# A nanobody against a helix-turn-helix protein

The surface covered by this nanobody centred on a helix that displayed arginines beside exposed leucines, and continued into a loop with accessible backbone groups. It belonged to an HTH cro/C1-type domain-containing protein from Alphaproteobacteria. All structures and shifts in binding were predicted by computation, and none was checked by experiment.

Target sequence: MVAANPDPIDVHVGSRVRLRRTLLGMSQEKLGDALGLTFQQIQKYERGANRIGSSRLFKLSQILDVPVSFFFDDMPESVEFANRGMSDSPAEPFEADQLSKRETLELVRAYYRIEQPKVRKRMFELVKSIAQNED

Starting nanobody: QVQLQESGGGLVQAGGSLRLSCVASGRTEDIPVRVWFRQAPGKERKFVAAIDGVSKLYAESVKGRFTISRDNAKNTVHLQMNSLKPEDTAVYYCHSEPDYSSHKYWGKGTQVTVSS

In silico complex, binder last:
Amino acid sequence: MVAANPDPIDVHVGSRVRLRRTLLGMSQEKLGDALGLTFQQIQKYERGANRIGSSRLFKLSQILDVPVSFFFDDMPESVEFANRGMSDSPAEPFEADQLSKRETLELVRAYYRIEQPKVRKRMFELVKSIAQNED
Amino acid sequence: QVQLQESGGGLVQAGGSLRLSCVASGRTEDIPVRVWFRQAPGKERKFVAAIDGVSKLYAESVKGRFTISRDNAKNTVHLQMNSLKPEDTAVYYCHSEPDYSSHKYWGKGTQVTVSS
Repeated sequence: MVAANPDPIDVHVGSRVRLRRTLLGMSQEKLGDALGLTFQQIQKYERGANRIGSSRLFKLSQILDVPVSFFFDDMPESVEFANRGMSDSPAEPFEADQLSKRETLELVRAYYRIEQPKVRKRMFELVKSIAQNED
Repeated sequence: QVQLQESGGGLVQAGGSLRLSCVASGRTEDIPVRVWFRQAPGKERKFVAAIDGVSKLYAESVKGRFTISRDNAKNTVHLQMNSLKPEDTAVYYCHSEPDYSSHKYWGKGTQVTVSS
């Protein structure tokens, strides 16, 4: 059978599980016991060979005493760029005070008054292009 | 069995830098994770940083000042310590354990002293 290359996100998540488990002094067997899994299954998760489903990831966060976000923290830029084709725009920090400004409301209202979605997209892309050139 | 040897400790003034090394020998394929701990006199050992491949984790007190890295060709993990503070004074220990067992490997430690 053909060996599949693990998803870089699954590899990262698995490494975070292994790091936290190791810091807690917990063996793969003990973690497996807590989840009703064998240590071999834990090994596959930690190497990214098996994807961790959302319910199991939540249980892992409970057992390892971390928020679920821990497993996605500090993701390397190479992993993020490998997945950029899945999204048109990478997520950037968004400051809450910008959402409350009157200018922001007016901009959003004007943007959606443009009825043709293709025209709206072109305007969106233009704003991004101008913003990148400001640096 | 695995042996861990720390080096690079010493005396440095506050604001200075040191680079610690942890060389592993023996069955190093069994220890994918390498961890630095430190222990000040009369205190418990505290986590400093860990590395697993390129994935890294830092204690909050050292984030932005310390950088952990790995040289697989030499089976060596480094801890670059910048902007050192007197509270960083401790014996620094290299630690690892195999994924499938609870056997733990510790180095003998290297002393870091930061004077004000």

Numbering is sequential along each chain and follows no antibody scheme. At the start, the binder's CDR1 and CDR2 loops lay along the target helix from Ser15 to Leu23, while CDR3 reached across to target Gln28 and Phe39. This design served as the first lead.

## 1. Asp52Val

Asp52Val ranked lower than the starting design. In CDR2, Asp52 had rested against target Ser15 and Leu19 and formed a salt bridge with Arg18. Valine cannot pair with arginine, which may explain the decline, but the candidate could not be placed reliably on the target. Aspartate stayed.

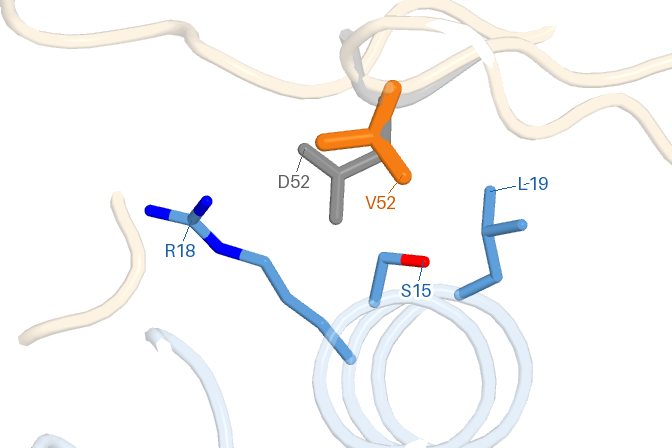
Asp52Val beside target Ser15, Arg18 and Leu19, with the old side chain gray, the new one orange and target residues blue. Dashes in these pictures mark polar contacts in a single prediction; the text goes by what most predictions agree on, which may be fewer bonds.

## 2. Val35Ser + Asp99Asn

With Val35Ser + Asp99Asn, the ranking stayed about level. Val35 in CDR1 had touched target Leu23, while Asp99 in CDR3 had formed salt bridges with target Arg18 and Arg21. The candidate's pose was uncertain, so contacts could not explain why giving up nonpolar surface and a charge made so little difference. Neither change was kept.

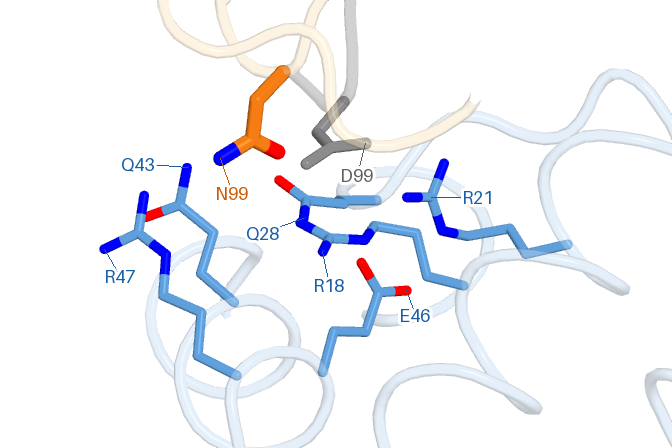
Asp99Asn, laid onto the earlier design's pose, near target Arg18, Arg21, Gln28 and Glu46.

## 3. Tyr100Arg + Ser102Gly

The modelled interface improved with Tyr100Arg + Ser102Gly, both in CDR3. Tyr100 had leaned on target Phe39; arginine preserved that contact and added a salt bridge to Glu29. Ser102 had only grazed target Ser27, and glycine made no lasting contact. Arginine's long stem and charged tip plausibly suited an aromatic ring next to an acid, although neither change was tested alone. This candidate became the current lead.

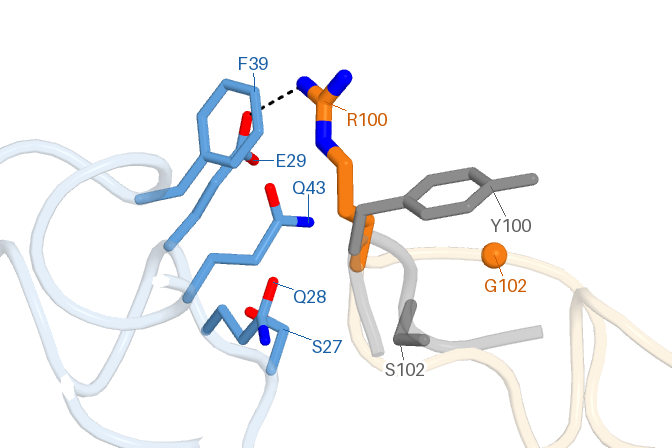
Tyr100Arg + Ser102Gly with target Ser27, Gln28, Glu29 and Phe39.

## 4. Val33Asn

Val33Asn ranked far below the current lead. Val33 in CDR1 had nestled among target Arg18, Leu19 and Thr22, and no dependable pose emerged with asparagine. Burying an amide without hydrogen-bond partners is costly, so this patch probably preferred a nonpolar group. The change was discarded.

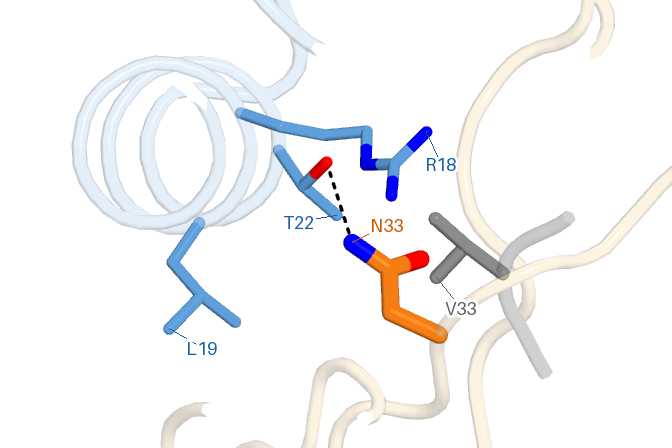
Val33Asn facing target Arg18, Leu19 and Thr22.

## 5. Val33His

With Val33His, the modelled interface deteriorated sharply. Valine's fit against target Arg18, Leu19 and Thr22 again gave way to an uncertain pose. Histidine is both larger and more polar, and together the two replacements suggested a need for a compact hydrophobic side chain. Val33 remained.

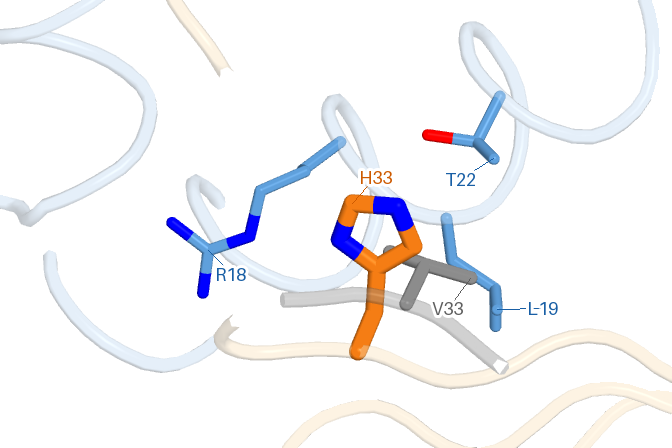
Val33His facing target Arg18, Leu19 and Thr22.

## 6. Leu57Arg + Asp99Ala

Leu57Arg + Asp99Ala ranked far worse and was dropped. Leu57 in CDR2 had lain against target Phe70, while Asp99 had paired with target Arg18 and Arg21 and bonded backbone to backbone with Gln28. Placing a charge at a hydrophobic contact could have hurt, as could removing the acid, but the candidate had no trustworthy pose and the effects could not be separated.

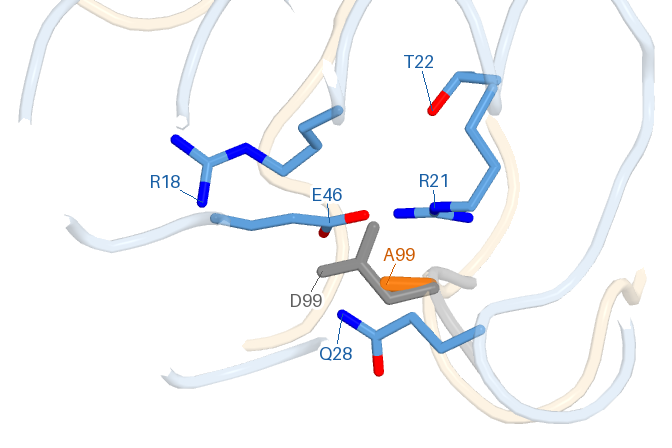
Asp99Ala among target Arg18, Arg21, Thr22, Gln28 and Glu46.

## 7. Glu97Gln

Glu97Gln ranked far higher than the current lead and replaced it. Glu97 in CDR3 had only skimmed target Thr22 and Gly25. Glutamine settled against both and formed a hydrogen bond to the backbone of Met26. Nearby, binder Ser101 met target Glu29, and binder Lys104 came to rest on target Gly25, bonding to its backbone.

Glutamine has nearly the shape of glutamate, but it is neutral and can donate a hydrogen bond to a backbone carbonyl. That difference probably let CDR3 sit closer to the target loop.

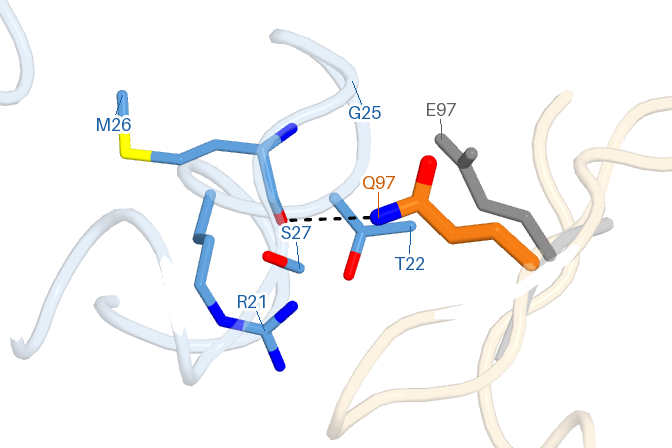
Glu97Gln beside target Thr22, Gly25 and Met26.

## 8. Asp99Ile + Arg100Val

The modelled interface deteriorated greatly with Asp99Ile + Arg100Val. In the current lead, Asp99 had made salt bridges to target Arg18 and Arg21, Arg100 had paired with target Glu29, and both had bonded to the target backbone. The branched, nonpolar replacements removed these charges and may also have disturbed the backbone pairing, though the pose was too uncertain to tell. Both were rejected.

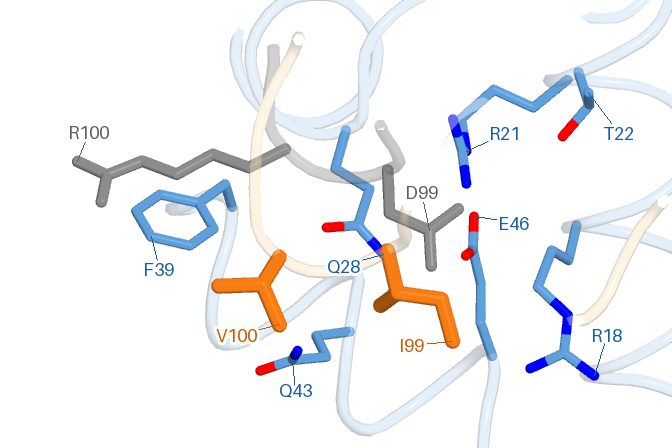
Asp99Ile + Arg100Val near target Arg18, Arg21, Gln28 and Phe39.

## 9. Asp52Leu + Asp99Thr

Asp52Leu + Asp99Thr ranked much lower, leaving the current lead in place. By this stage Asp52 had been hydrogen-bonded to target Ser15 and touching Leu19, while Asp99 held target Arg18 and Arg21. No reliable pose was found without them. Removing both acids beside an arginine-rich helix was a likely cause, with each change's share unknown.

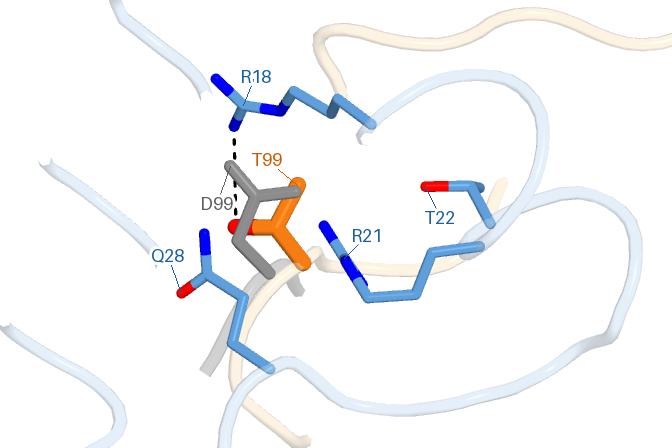
Asp99Thr with target Arg18, Arg21, Thr22 and Gln28.

## 10. Pro32Asn + Pro98Asp

Pro32Asn + Pro98Asp ranked better and became the current lead. Position 32 in CDR1 lay against target Arg18 before and after, and position 98 in CDR3 had no persistent target contact in either form.

The differences appeared elsewhere. Binder Val35 gained contact with target Leu23, and target Arg18 switched its salt bridge from binder Asp99 to Asp52. Target Ser15 lost its hydrogen bond with Asp52 and its contact with binder Val54. Replacing rigid prolines may have let the loops resettle, but the contacts did not clearly explain the gain.

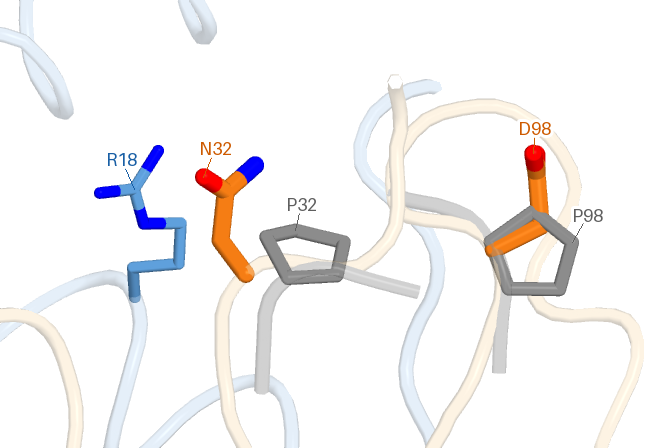
Pro32Asn + Pro98Asp with target Arg18.

## 11. Gln97Glu + Ser101Asp

With Gln97Glu + Ser101Asp, the candidate ranked lower and was set aside. Glutamate still touched target Thr22 but lost the Gly25 contact and the bond to the Met26 backbone, and binder Lys104 lost its bond to Gly25. Position 101 merely brushed target Ser27 and Glu29 either way. This agreed with candidate 7 on the value of a donor at 97, although the new acid near Glu29 may also have contributed.

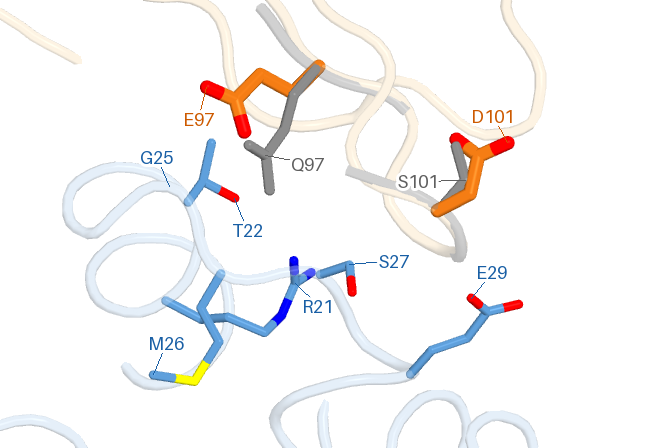
Gln97Glu + Ser101Asp along target Thr22, Gly25, Met26, Ser27 and Glu29.

## 12. Lys104Tyr

Lys104Tyr made the modelled interface deteriorate. This CDR3 lysine had lain on target Gly25 and bonded to its backbone, whereas tyrosine scarcely reached it. Binder Gln97 shifted its hydrogen bond from target Met26 to Gly25, and binder Arg100 lost its backbone bond to target Gln28. The flexible lysine seemed to help align CDR3 with the target loop, and it was retained.

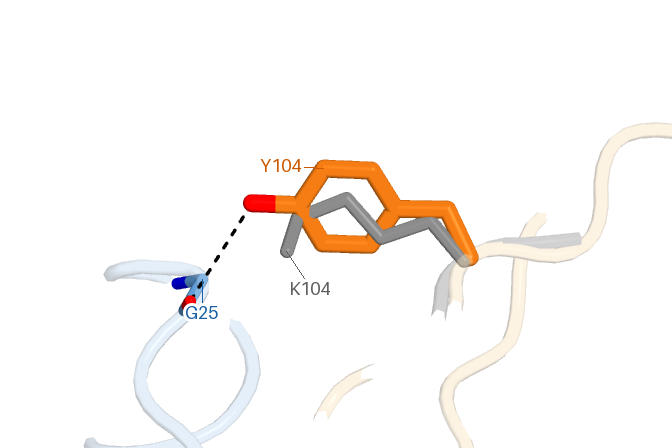
Lys104Tyr next to target Gly25.

## 13. Val35Trp + Arg100Phe

Val35Trp + Arg100Phe ranked far worse than the current lead. Tryptophan touched target Thr22 as well as Leu23. Phenylalanine stayed against target Glu29 and Phe39 but lost the salt bridge and the backbone bonds to Gln28 and Glu29. Binder Lys104 also lost its bond to target Gly25, although Asp99 regained its salt bridge with target Arg18. Lost polar bonds or tryptophan's bulk could have been responsible, and neither change was carried forward.

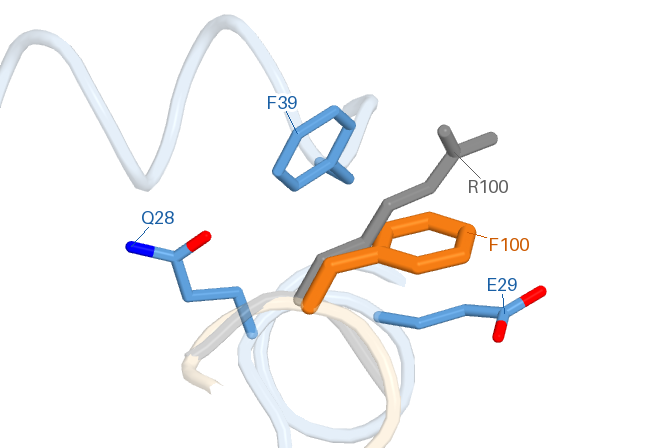
Arg100Phe beside target Gln28, Glu29 and Phe39.

## 14. Ser55Asp

Ser55Asp left the ranking essentially unchanged. Aspartate preserved this CDR2 position's hydrogen bond to target Ser15, pressed against Ser15, Arg16 and Leu19, and added a salt bridge to Arg16. Binder Asp52 also gained hydrogen bonds to Ser15. The extra contacts brought no predicted advantage, perhaps because stripping water from charged groups offset them. Serine stayed.

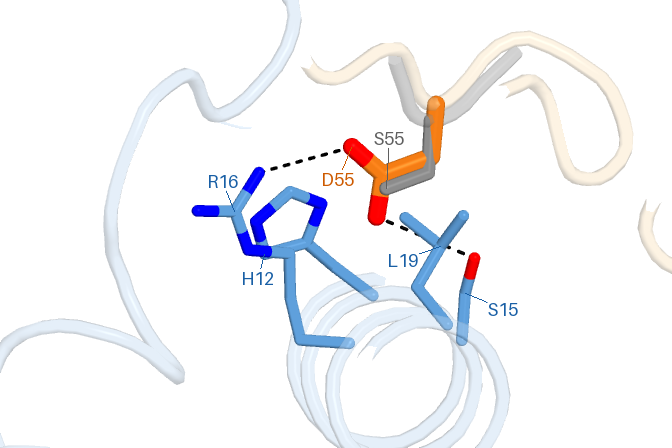
Ser55Asp with target His12, Ser15, Arg16 and Leu19.

## 15. Ile51Ala + Arg100Gln

Ile51Ala + Arg100Gln ranked about the same as the current lead and was not adopted. Ile51 in CDR2 had made no regular target contact, and alanine only grazed target Leu19. Gln100 kept the backbone bonds to target Gln28 and Glu29 and still lay against Glu29 and Phe39, with a hydrogen bond replacing the salt bridge. A long polar side chain might therefore suffice at 100, though new contacts from binder Asp52 to target Ser15 and Arg18, and from binder Val54 to target Val11, could have masked a loss.

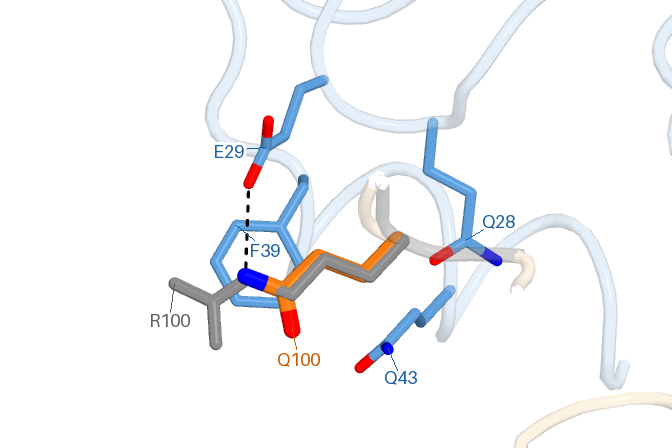
Arg100Gln near target Gln28, Glu29, Phe39 and Gln43.

## 16. Asp99Ser

Asp99Ser ranked lower and was not kept. Serine preserved the backbone hydrogen bonds to target Arg21 and Gln28 and still touched Gln28, but the salt bridge to Arg21 disappeared. The charge thus appeared useful in this lead. It was not necessarily essential, since neutral asparagine had been tolerated alongside Val35Ser in the starting design.

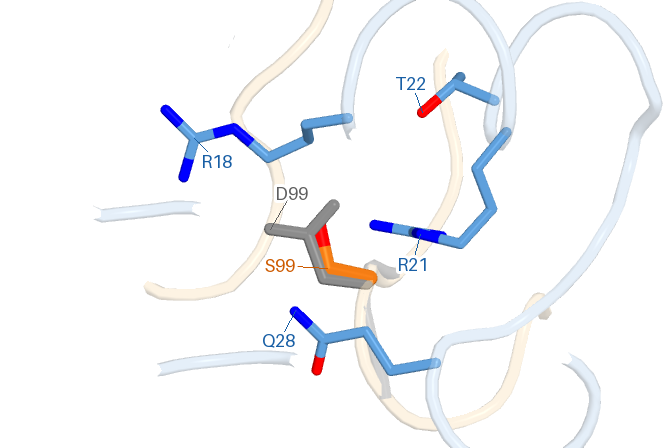
Asp99Ser among target Arg18, Arg21, Thr22 and Gln28.

## What this target wants from a binder

Candidate 10 was the best design overall. It carried Pro32Asn + Glu97Gln + Pro98Asp + Tyr100Arg + Ser102Gly, ranked far higher than the start and had a confidently predicted interface.

Final nanobody: QVQLQESGGGLVQAGGSLRLSCVASGRTEDINVRVWFRQAPGKERKFVAAIDGVSKLYAESVKGRFTISRDNAKNTVHLQMNSLKPEDTAVYYCHSQDDRSGHKYWGKGTQVTVSS

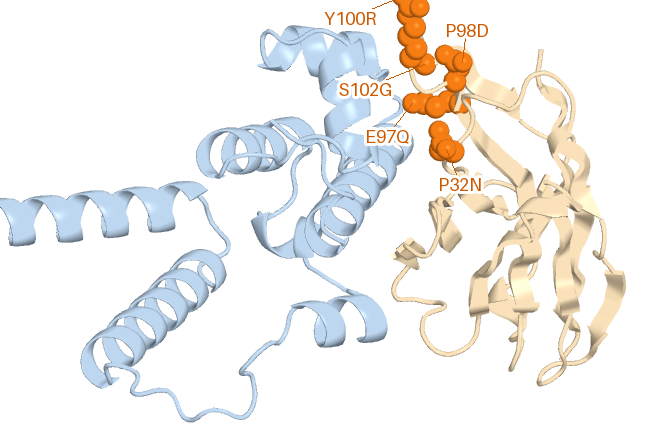
The whole final complex, with the target pale blue, the binder pale orange and side chains that differ from the start as orange spheres.

Along the target helix, the predictions favored a compact nonpolar side chain at binder position 33 and aspartate at 52, near target Arg18. Binder Val35, Phe47 and Leu57 covered target Leu23 and Phe70, although their individual importance was not tested.

At the target loop, they favored hydrogen-bond donors from CDR3: glutamine at 97 for the Met26 backbone and lysine at 104 for the Gly25 backbone. Aspartate suited position 99, facing target Arg21. A long polar residue, arginine or possibly glutamine, appeared to suit 100, beside target Glu29 and Phe39.

The predictions argued against asparagine or histidine at 33, valine at 52, glutamate at 97, serine at 99 and tyrosine at 104. Nonpolar replacements at 99 or 100 also fared poorly, though they were only tried alongside other changes.